Reading a designed interface: a three-helix-contact minibinder against a UPF0113 domain protein

Target, a UPF0113 domain-containing protein from Ignicoccus (possibly one domain of it): MSRVRPEAPSFRELARCLGAEPKVKLLRKGSSLCAGYSGCSFYVERKNAVTPGGVKLLARWAKRGVVKAPDERRAMLFLYGKDLFEFELVEPPCERGYVLVYWDDVLLGLGMIKKGIVLNLLDFGEFLRRGY
Starting binder, a minibinder of 94 residues: NELIERLYRFLEKNASNKEALIRLLRFVIRLLRRIRARRRENGSLSREIRKMKYQLIILLFEIMSILRERNEFDDSDEEFIEVIEEVIKFIAEQ

Structure prediction before any mutation:
């Protein structure tokens, strides 16, 4: 039985938690938020929750909340939606527990530390699991 | 990393152009297939090439997410469905 995945935070909440202050123009489109130089180039929030693009953007500016998968196998499992039961803590998270999840210097997604486990909140493979 | 950066700049510039995104997606798949072939020939991959592999997989997912979100991801589009099936197959092999 699949576990119920916690909801991803909004872009603003995640930015605050990560201590990230990206210098980009944002455009609100209903429950979505996009970024770009001269318009909407990519979405950073959809349905009031941060997107993979939003996570990647914030990762460039993050000062808190960084963990690393211990090996390539665990990294692959995280990319496919699994939690991390072992990890290296690189930068402590804010009290909400949000962490960017890496293998080496490759960003895999967003997690949340809870009871010594990194719960998978958003991995960059999510699209394939939901179907088309 | 110079290649990955160029691909992301292309993605950002062309995010509203379905044809350009599909061409980029196919290019990324071709790169992933070449990496797989290199692994089969050499028995292994260097750490740098493995990092590039994961960066390409992540870029591929971003392209697909953009197409889906813009309502340009149509399950009746045979060309697009073929690309998606290639992606799923590639992921299952890793």

The site on the target mixed greasy and charged surface. Its helices supplied Met76, Leu79, Tyr80, Phe124, Phe127 and Leu128, along with the charged Lys56 and Glu72. Its strands supplied Phe42, Tyr43, Arg46, Trp103, Val106 and Leu108, and nearby loops added Asp104, Asp105 and Tyr132.

The starting binder met this surface mainly with helix 3. Arg47 and Lys51 formed salt bridges with target Asp104, Lys51 also reached Asp105, and Arg50 and Lys53 paired with Glu72. Further along, Phe61 and Met64 covered target Phe124 and Phe127, and Glu69 paired with Arg46. Helix 4 laid Ile88 and Ile91 against Leu128.

Every structure and every verdict below is a prediction model's opinion of the interface, not a laboratory measurement. Each candidate was compared with the parent, meaning the best design so far, and replaced it only if it ranked higher.

The first candidate carried Glu69Lys, in helix 3 of the binder. The mutation was predicted to be tolerated, with binding about the same, and the parent stayed. Glu69 had paired with target Arg46 and rested on Tyr43; Lys69 held no lasting contact with the target. Lysine and Arg46 are both positive, which probably explains the lost pairing, but the contacts do not show why the ranking held level. Nearby, binder Tyr54 shifted from Met76 towards Leu79.

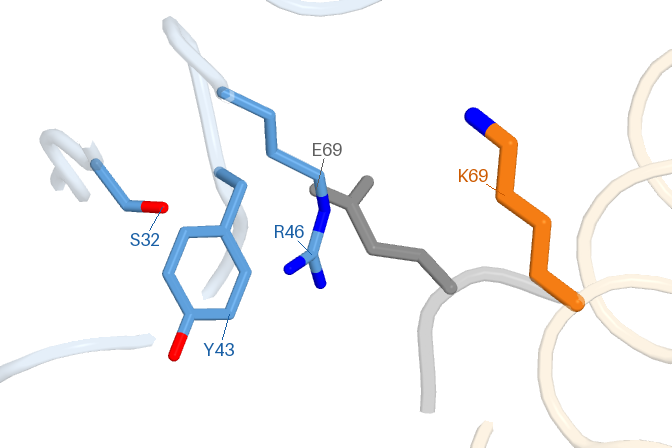
Close-up of Glu69Lys, with the old side chain in gray, the new one in orange and target residues Ser32, Tyr43 and Arg46 in blue. In every panel, a dashed line is a polar contact in that particular model; the description keeps to bonds found in a majority of the models.

Next came Tyr54Val, also in helix 3. It was predicted to improve binding by a large margin, and it became the new parent. Tyr54 had hydrogen-bonded to target Glu72 and lain against Glu72, Met76 and Trp103. Val54 kept only Trp103, while binder Arg50 now packed on Glu72 as well as pairing with it. The contact list shrank, so it does not account for the gain by itself; a plausible inference is that a small nonpolar side chain suits the space beside Trp103.

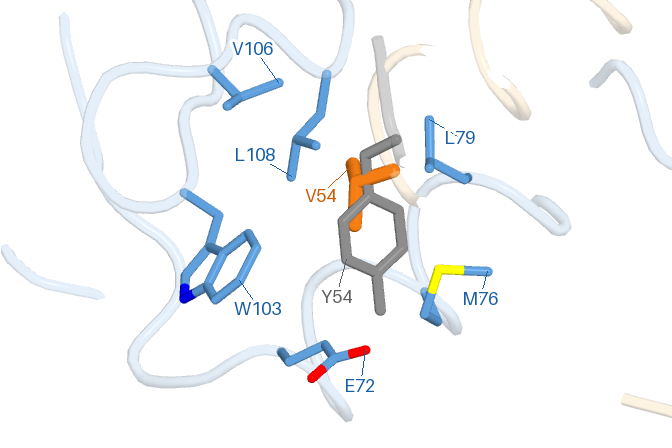
Close-up of Tyr54Val, with target residues Glu72, Met76, Leu79, Trp103, Val106 and Leu108.

The candidate Met64Trp/Ile84Met/Ile91Leu combined one helix 3 mutation with two in helix 4. Together they were predicted to be harmless, neither better nor worse than the parent, which was kept. Trp64 still covered target Phe127, as Met64 had. Met84 lost the contact Ile84 had made with Tyr132, and Leu91 kept Phe127 and Leu128 but let go of Tyr80. All three swaps exchanged one nonpolar side chain for another, which may be why so little changed.

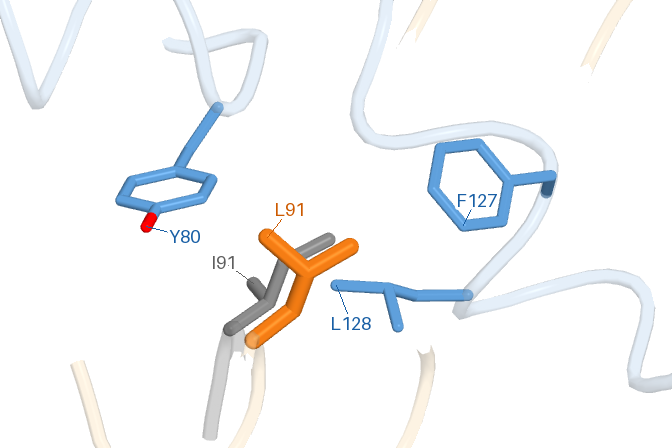
Close-up of Ile91Leu, with target residues Tyr80, Phe127 and Leu128.

Glu12Ala/Lys51Leu/Lys53Glu followed, and it was predicted to be severely damaging; the parent stayed. In the parent, Lys51 paired with target Asp104 and Asp105 and lay against Trp103, while Lys53 paired with Glu72. Glu12, in helix 1, had no lasting contact. For the triple mutant the model could not settle on a trustworthy placement, so its new contacts cannot be read. Charge offers a likely reason: Leu51 cannot pair with the aspartates, and Glu53 would bring a negative charge towards Glu72. The mutations were not separated.

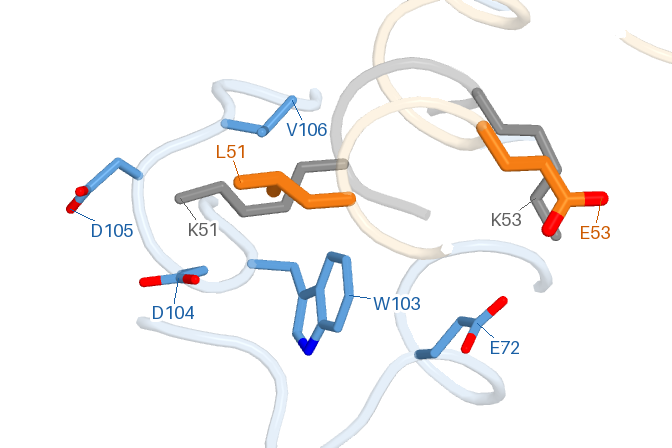
Close-up of Lys51Leu and Lys53Glu, with target residues Glu72, Trp103, Asp104, Asp105 and Val106.

Arg50Phe/Glu69Asp, both in helix 3, was far inferior to the parent by the score and was dropped. Arg50 had paired with target Glu72. Phe50 lost that salt bridge, though it gained packing on Met76 and Trp103. Asp69 still paired with Arg46, now leaning on Tyr43. Binder Lys53 lost its own pairing with Glu72. The loss of positive charge facing Glu72 probably mattered more than the new aromatic contacts, but the pair was tested only together.

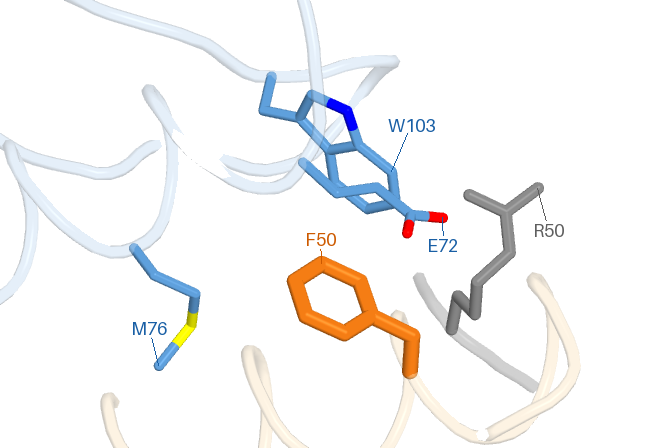
Close-up of Arg50Phe, with target residues Glu72, Met76 and Trp103.

The candidate Arg47Glu/Glu69Gln was predicted to impair binding strongly, so the parent was unchanged. Arg47 had formed a salt bridge with target Asp104, and Glu47 made no lasting contact at all. Gln69 only grazed Tyr43 and Arg46, where Glu69 had paired with Arg46. Glu47 has the same charge as Asp104, so repulsion is a reasonable explanation, although the share of each mutation is unknown.

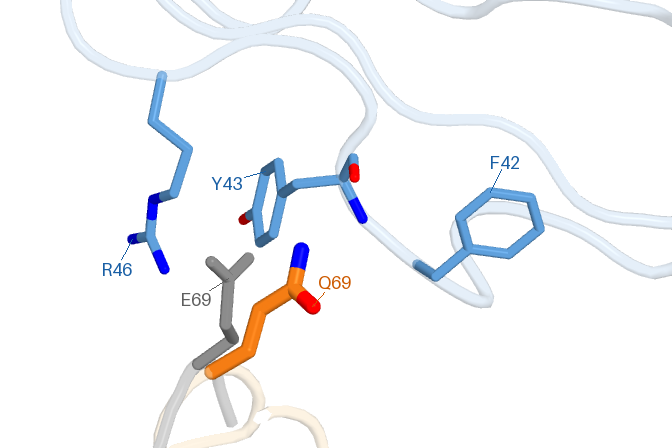
Close-up of Glu69Gln, with the old binder laid onto the new pose and target residues Phe42, Tyr43 and Arg46.

Lys53Asn/Arg70Glu/Ile91Trp touched helix 3 twice and helix 4 once. It was predicted to be harmful, plainly so though not drastically, and it was not carried forward. Asn53 merely brushed target Glu72, where Lys53 had formed a salt bridge. Residue 70 had no lasting contact before or after. Trp91 stayed on Tyr80 and Leu128 but gave up Phe127. Asparagine has no charge to offer Glu72, which may be part of the cause; the trio does not say how much.

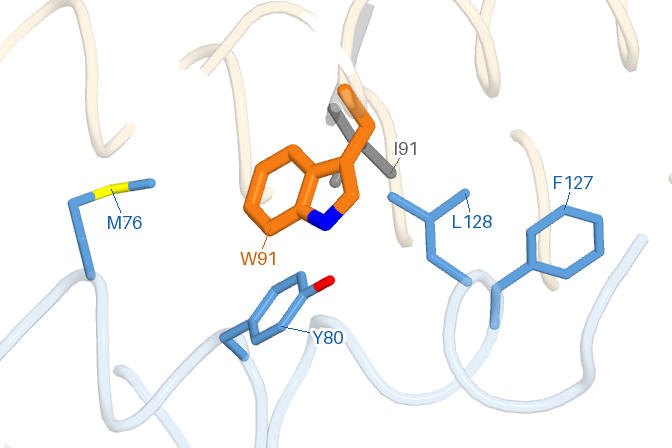
Close-up of Ile91Trp, with target residues Met76, Tyr80, Phe127 and Leu128.

With Glu12Ile/Arg70Tyr/Gln94Ile, the prediction was neutral: binding was expected to be about the same, and the parent remained. Ile12 came into slight touch with target Ser41 and Phe42. Tyr70, like Arg70 before it, had no lasting partner, and Ile94 lost a faint contact with Tyr80. None of the three original side chains had been doing much at the interface, which fits the flat result.

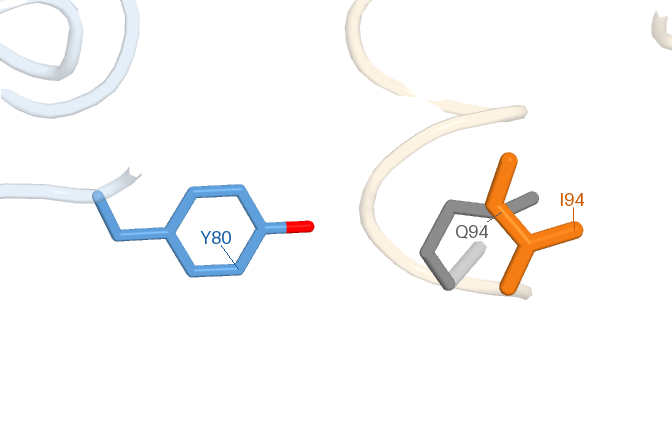
Close-up of Gln94Ile, with target residue Tyr80.

Val54Gln/Arg70Leu returned to position 54. This candidate was predicted to be highly damaging, and the parent was retained. Val54 had rested on target Trp103, while Arg70 had no lasting contact. The model gave no reliable placement for the double mutant, so there are no new contacts to compare. A polar glutamine is likely a poor match for the nonpolar spot beside Trp103, but Arg70Leu was changed at the same time.

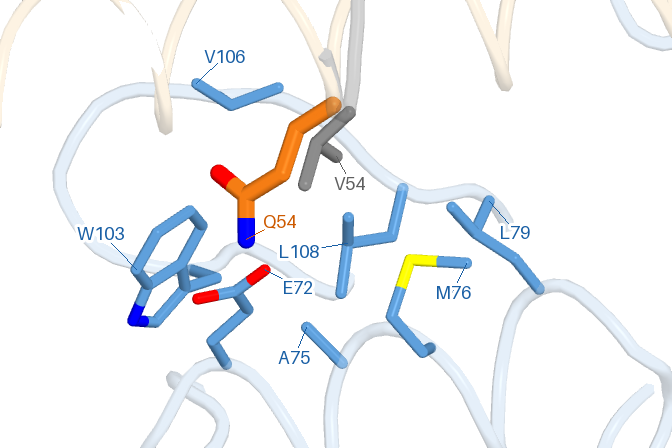
Close-up of Val54Gln, with the variant laid onto the earlier design's pose and target residues Glu72, Ala75, Met76, Leu79, Trp103, Val106 and Leu108.

Ile91Leu/Ala92Arg altered two neighbours near the end of helix 4. The pair was predicted to be advantageous, and it became the new parent. Leu91 kept its packing on target Leu128 and made a hydrogen bond to Tyr80 through its own backbone. Ala92 had touched nothing steadily; the side chain of Arg92 hydrogen-bonded to the backbone of Leu128 and packed on that residue. The new contacts at 92 are a likely source of the gain, but the pair was not split.

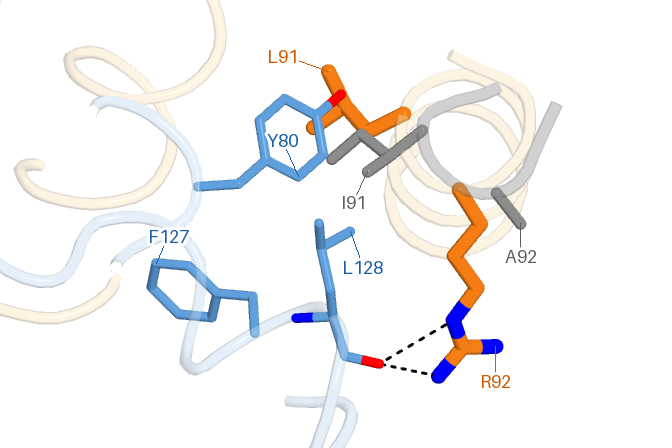
Close-up of Ile91Leu and Ala92Arg, with target residues Tyr80, Phe127 and Leu128.

Leu91Lys was tested alone. It was predicted to impair binding severely, and the parent stayed. Lys91 kept the backbone hydrogen bond to target Tyr80 and still packed on Leu128, adding Tyr80. The damage therefore does not show up as lost contact at this position. A charged side chain in a largely nonpolar patch is the probable fault. Elsewhere, binder Tyr8 lost Lys56 and Phe61 lost Leu79.

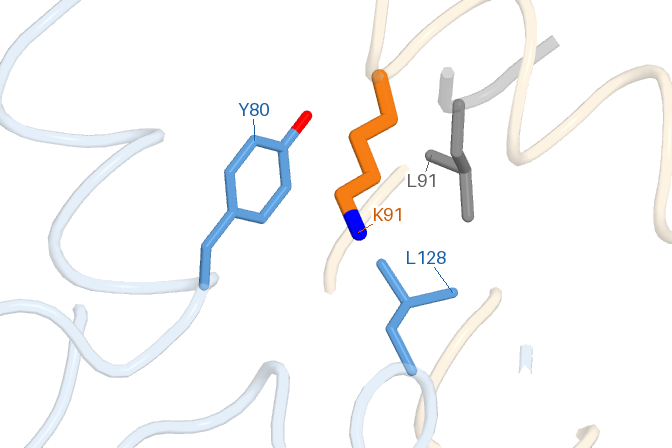
Close-up of Leu91Lys, with the old binder laid onto the new pose and target residues Tyr80 and Leu128.

The next candidate, Lys51Ile/Ile66Arg, was inferior by the score, and the parent was kept. Ile51 still lay against target Trp103 and Asp104, but both salt bridges, to Asp104 and Asp105, were gone, as was packing on Val106. Residue 66 had no lasting contact in either form. An uncharged side chain cannot answer the two aspartates, which probably contributed, with Ile66Arg as a possible accomplice.

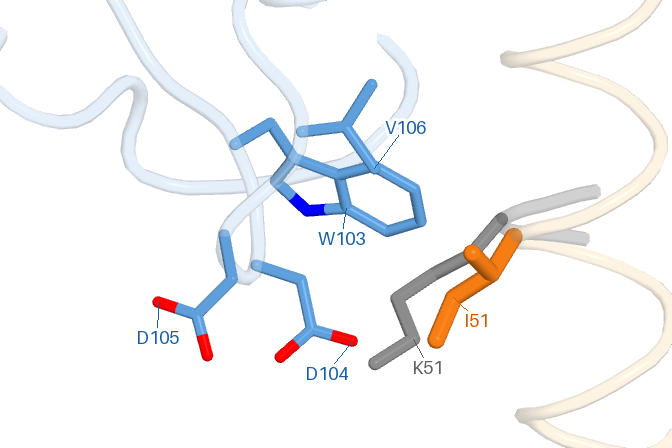
Close-up of Lys51Ile, with target residues Trp103, Asp104, Asp105 and Val106.

Glu85Phe/Arg92Val, both in helix 4, was predicted to be very harmful, and the parent did not change. Glu85 had only skimmed target Tyr132, and Phe85 had no lasting contact. Val92 lost everything Arg92 had held: the hydrogen bond to the backbone of Leu128 and the packing on it. Valine's side chain cannot hydrogen-bond, so that loss is a fair suspect, though Glu85Phe cannot be cleared.

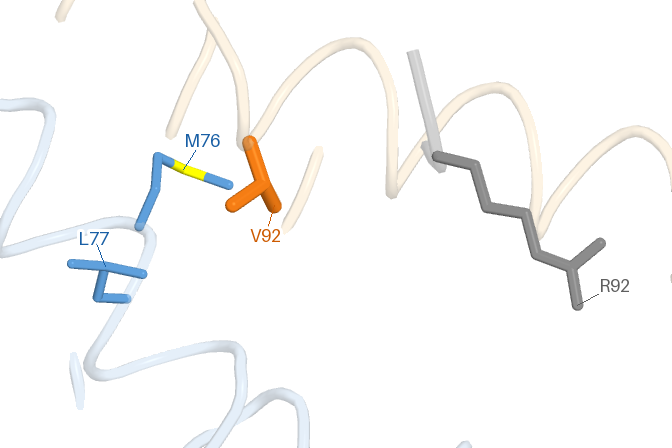
Close-up of Arg92Val, with the old binder laid onto the new pose and target residues Met76 and Leu77.

Ile58Val/Glu62Asn/Met64Leu made three changes along helix 3. Together they were predicted to improve binding, and this candidate became the new parent. Val58 held the same target residues as Ile58, Leu79 and Leu108, and Leu64 stayed on Phe127. Asn62 exchanged a faint touch on Lys56 for faint touches on Pro52, Gly53 and Phe124. Binder Glu12 and Ala15 now packed on Phe42, and the backbone of Glu69 hydrogen-bonded to Arg46. Nonpolar contacts were preserved while others were added, but no single mutation can be credited.

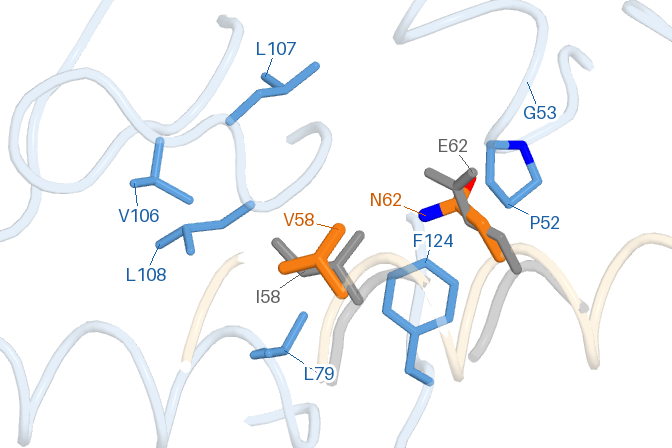
Close-up of Ile58Val and Glu62Asn, with target residues Pro52, Gly53, Leu79, Val106, Leu107, Leu108 and Phe124.

Val58Trp/Asn62Asp/Ile88Phe was predicted to be damaging, and the parent was retained. Trp58 touched more of the target than Val58 had, adding Pro52, Leu107 and Phe124. Phe88 kept Phe127 but traded Leu128 for Gly131 and Tyr132. Meanwhile binder Ile66 lost Phe42, Glu69 lost Thr51, and Arg70 lost its hydrogen bond to the backbone of Ser41. The larger side chains may have disturbed the fit elsewhere; more contact at one position did not bring a better ranking.

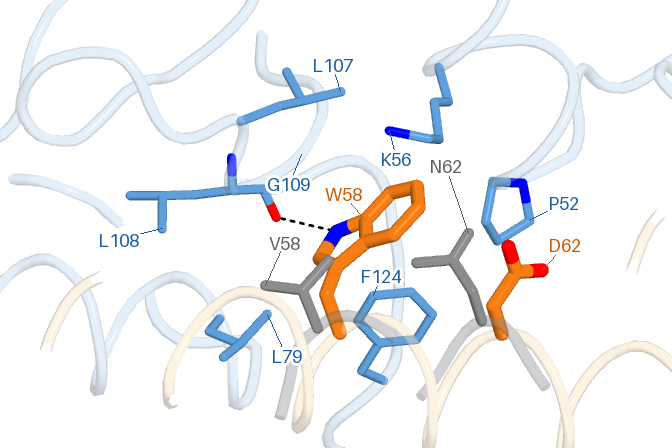
Close-up of Val58Trp and Asn62Asp, with target residues Pro52, Lys56, Leu79, Leu107, Leu108, Gly109 and Phe124.

Glu69Ile/Gln94Leu was also predicted to impair binding, and the parent stayed in place. Ile69 packed on target Tyr43 and Arg46 but lost Thr51 and the backbone hydrogen bond to Arg46. Leu94 kept only a light touch on Tyr80. Binder Arg68 moved against Arg46, a like charge, and Arg70 again lost the backbone of Ser41. Replacing the acid beside Arg46 with a nonpolar residue may have hurt, but Gln94Leu was changed too.

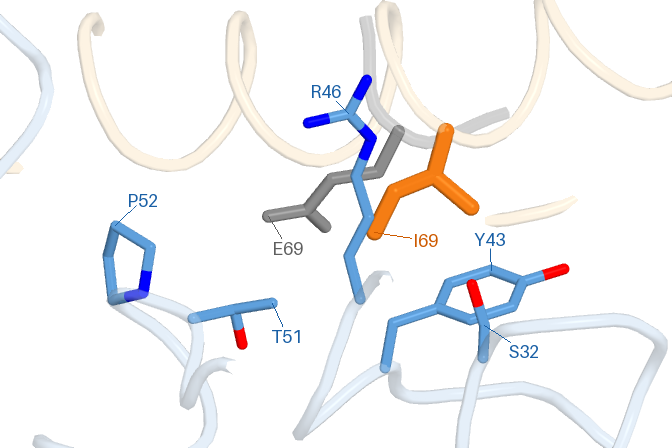
Close-up of Glu69Ile, with target residues Ser32, Tyr43, Arg46, Thr51 and Pro52.

The best design overall was therefore the candidate that brought in Ile58Val/Glu62Asn/Met64Leu, on top of Tyr54Val and Ile91Leu/Ala92Arg. It was predicted to be far superior to the starting binder, with a confidently modelled interface.

Final binder: NELIERLYRFLEKNASNKEALIRLLRFVIRLLRRIRARRRENGSLSREIRKMKVQLIVLLFNILSILRERNEFDDSDEEFIEVIEEVIKFLREQ

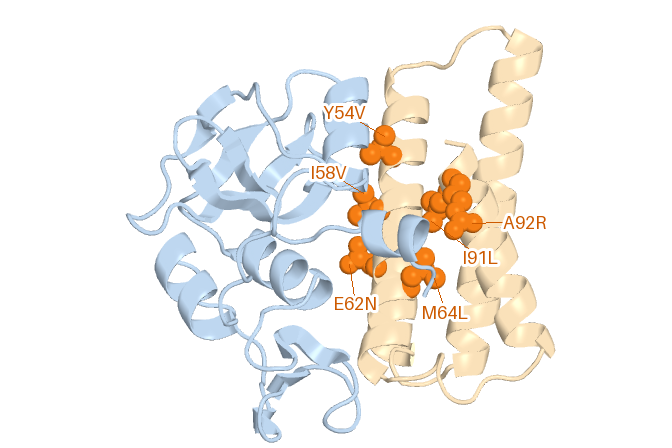
The whole final complex, with the target in pale blue, the binder in pale orange and the side chains that differ from the start as orange spheres.

What does this target want from a binder? The predictions favor a positively charged row on helix 3: Arg47 facing Asp104, Arg50 and Lys53 facing Glu72, and Lys51 facing Asp104 and Asp105. Every candidate that removed one of these charges ranked lower, though always with other mutations alongside. Acids at 47 and 53 look especially unpromising.

Between and beyond those charges, the predictions favor nonpolar side chains. Position 54 gives the clearest lesson, since valine beat tyrosine in a single change; glutamine there appeared only in a failing pair. Position 91 should stay nonpolar, because lysine alone was severely damaging. Leucine served well there, while tryptophan appeared only in a losing group. At 58, valine sat in the best design and tryptophan in a weaker one. Position 64 was more forgiving, with methionine, tryptophan and leucine all acceptable in their settings.

At 92, arginine is favored for its reach to the backbone of Leu128, with the caution that it was never tested alone. Glu69 is a reasonable partner for Arg46, yet lysine was tolerated there in the starting design, so the need for an acid is unproven. The habits to avoid are putting acids opposite Glu72 or Asp104, burying charge beside Leu128, and judging a mutation by how much surface it touches.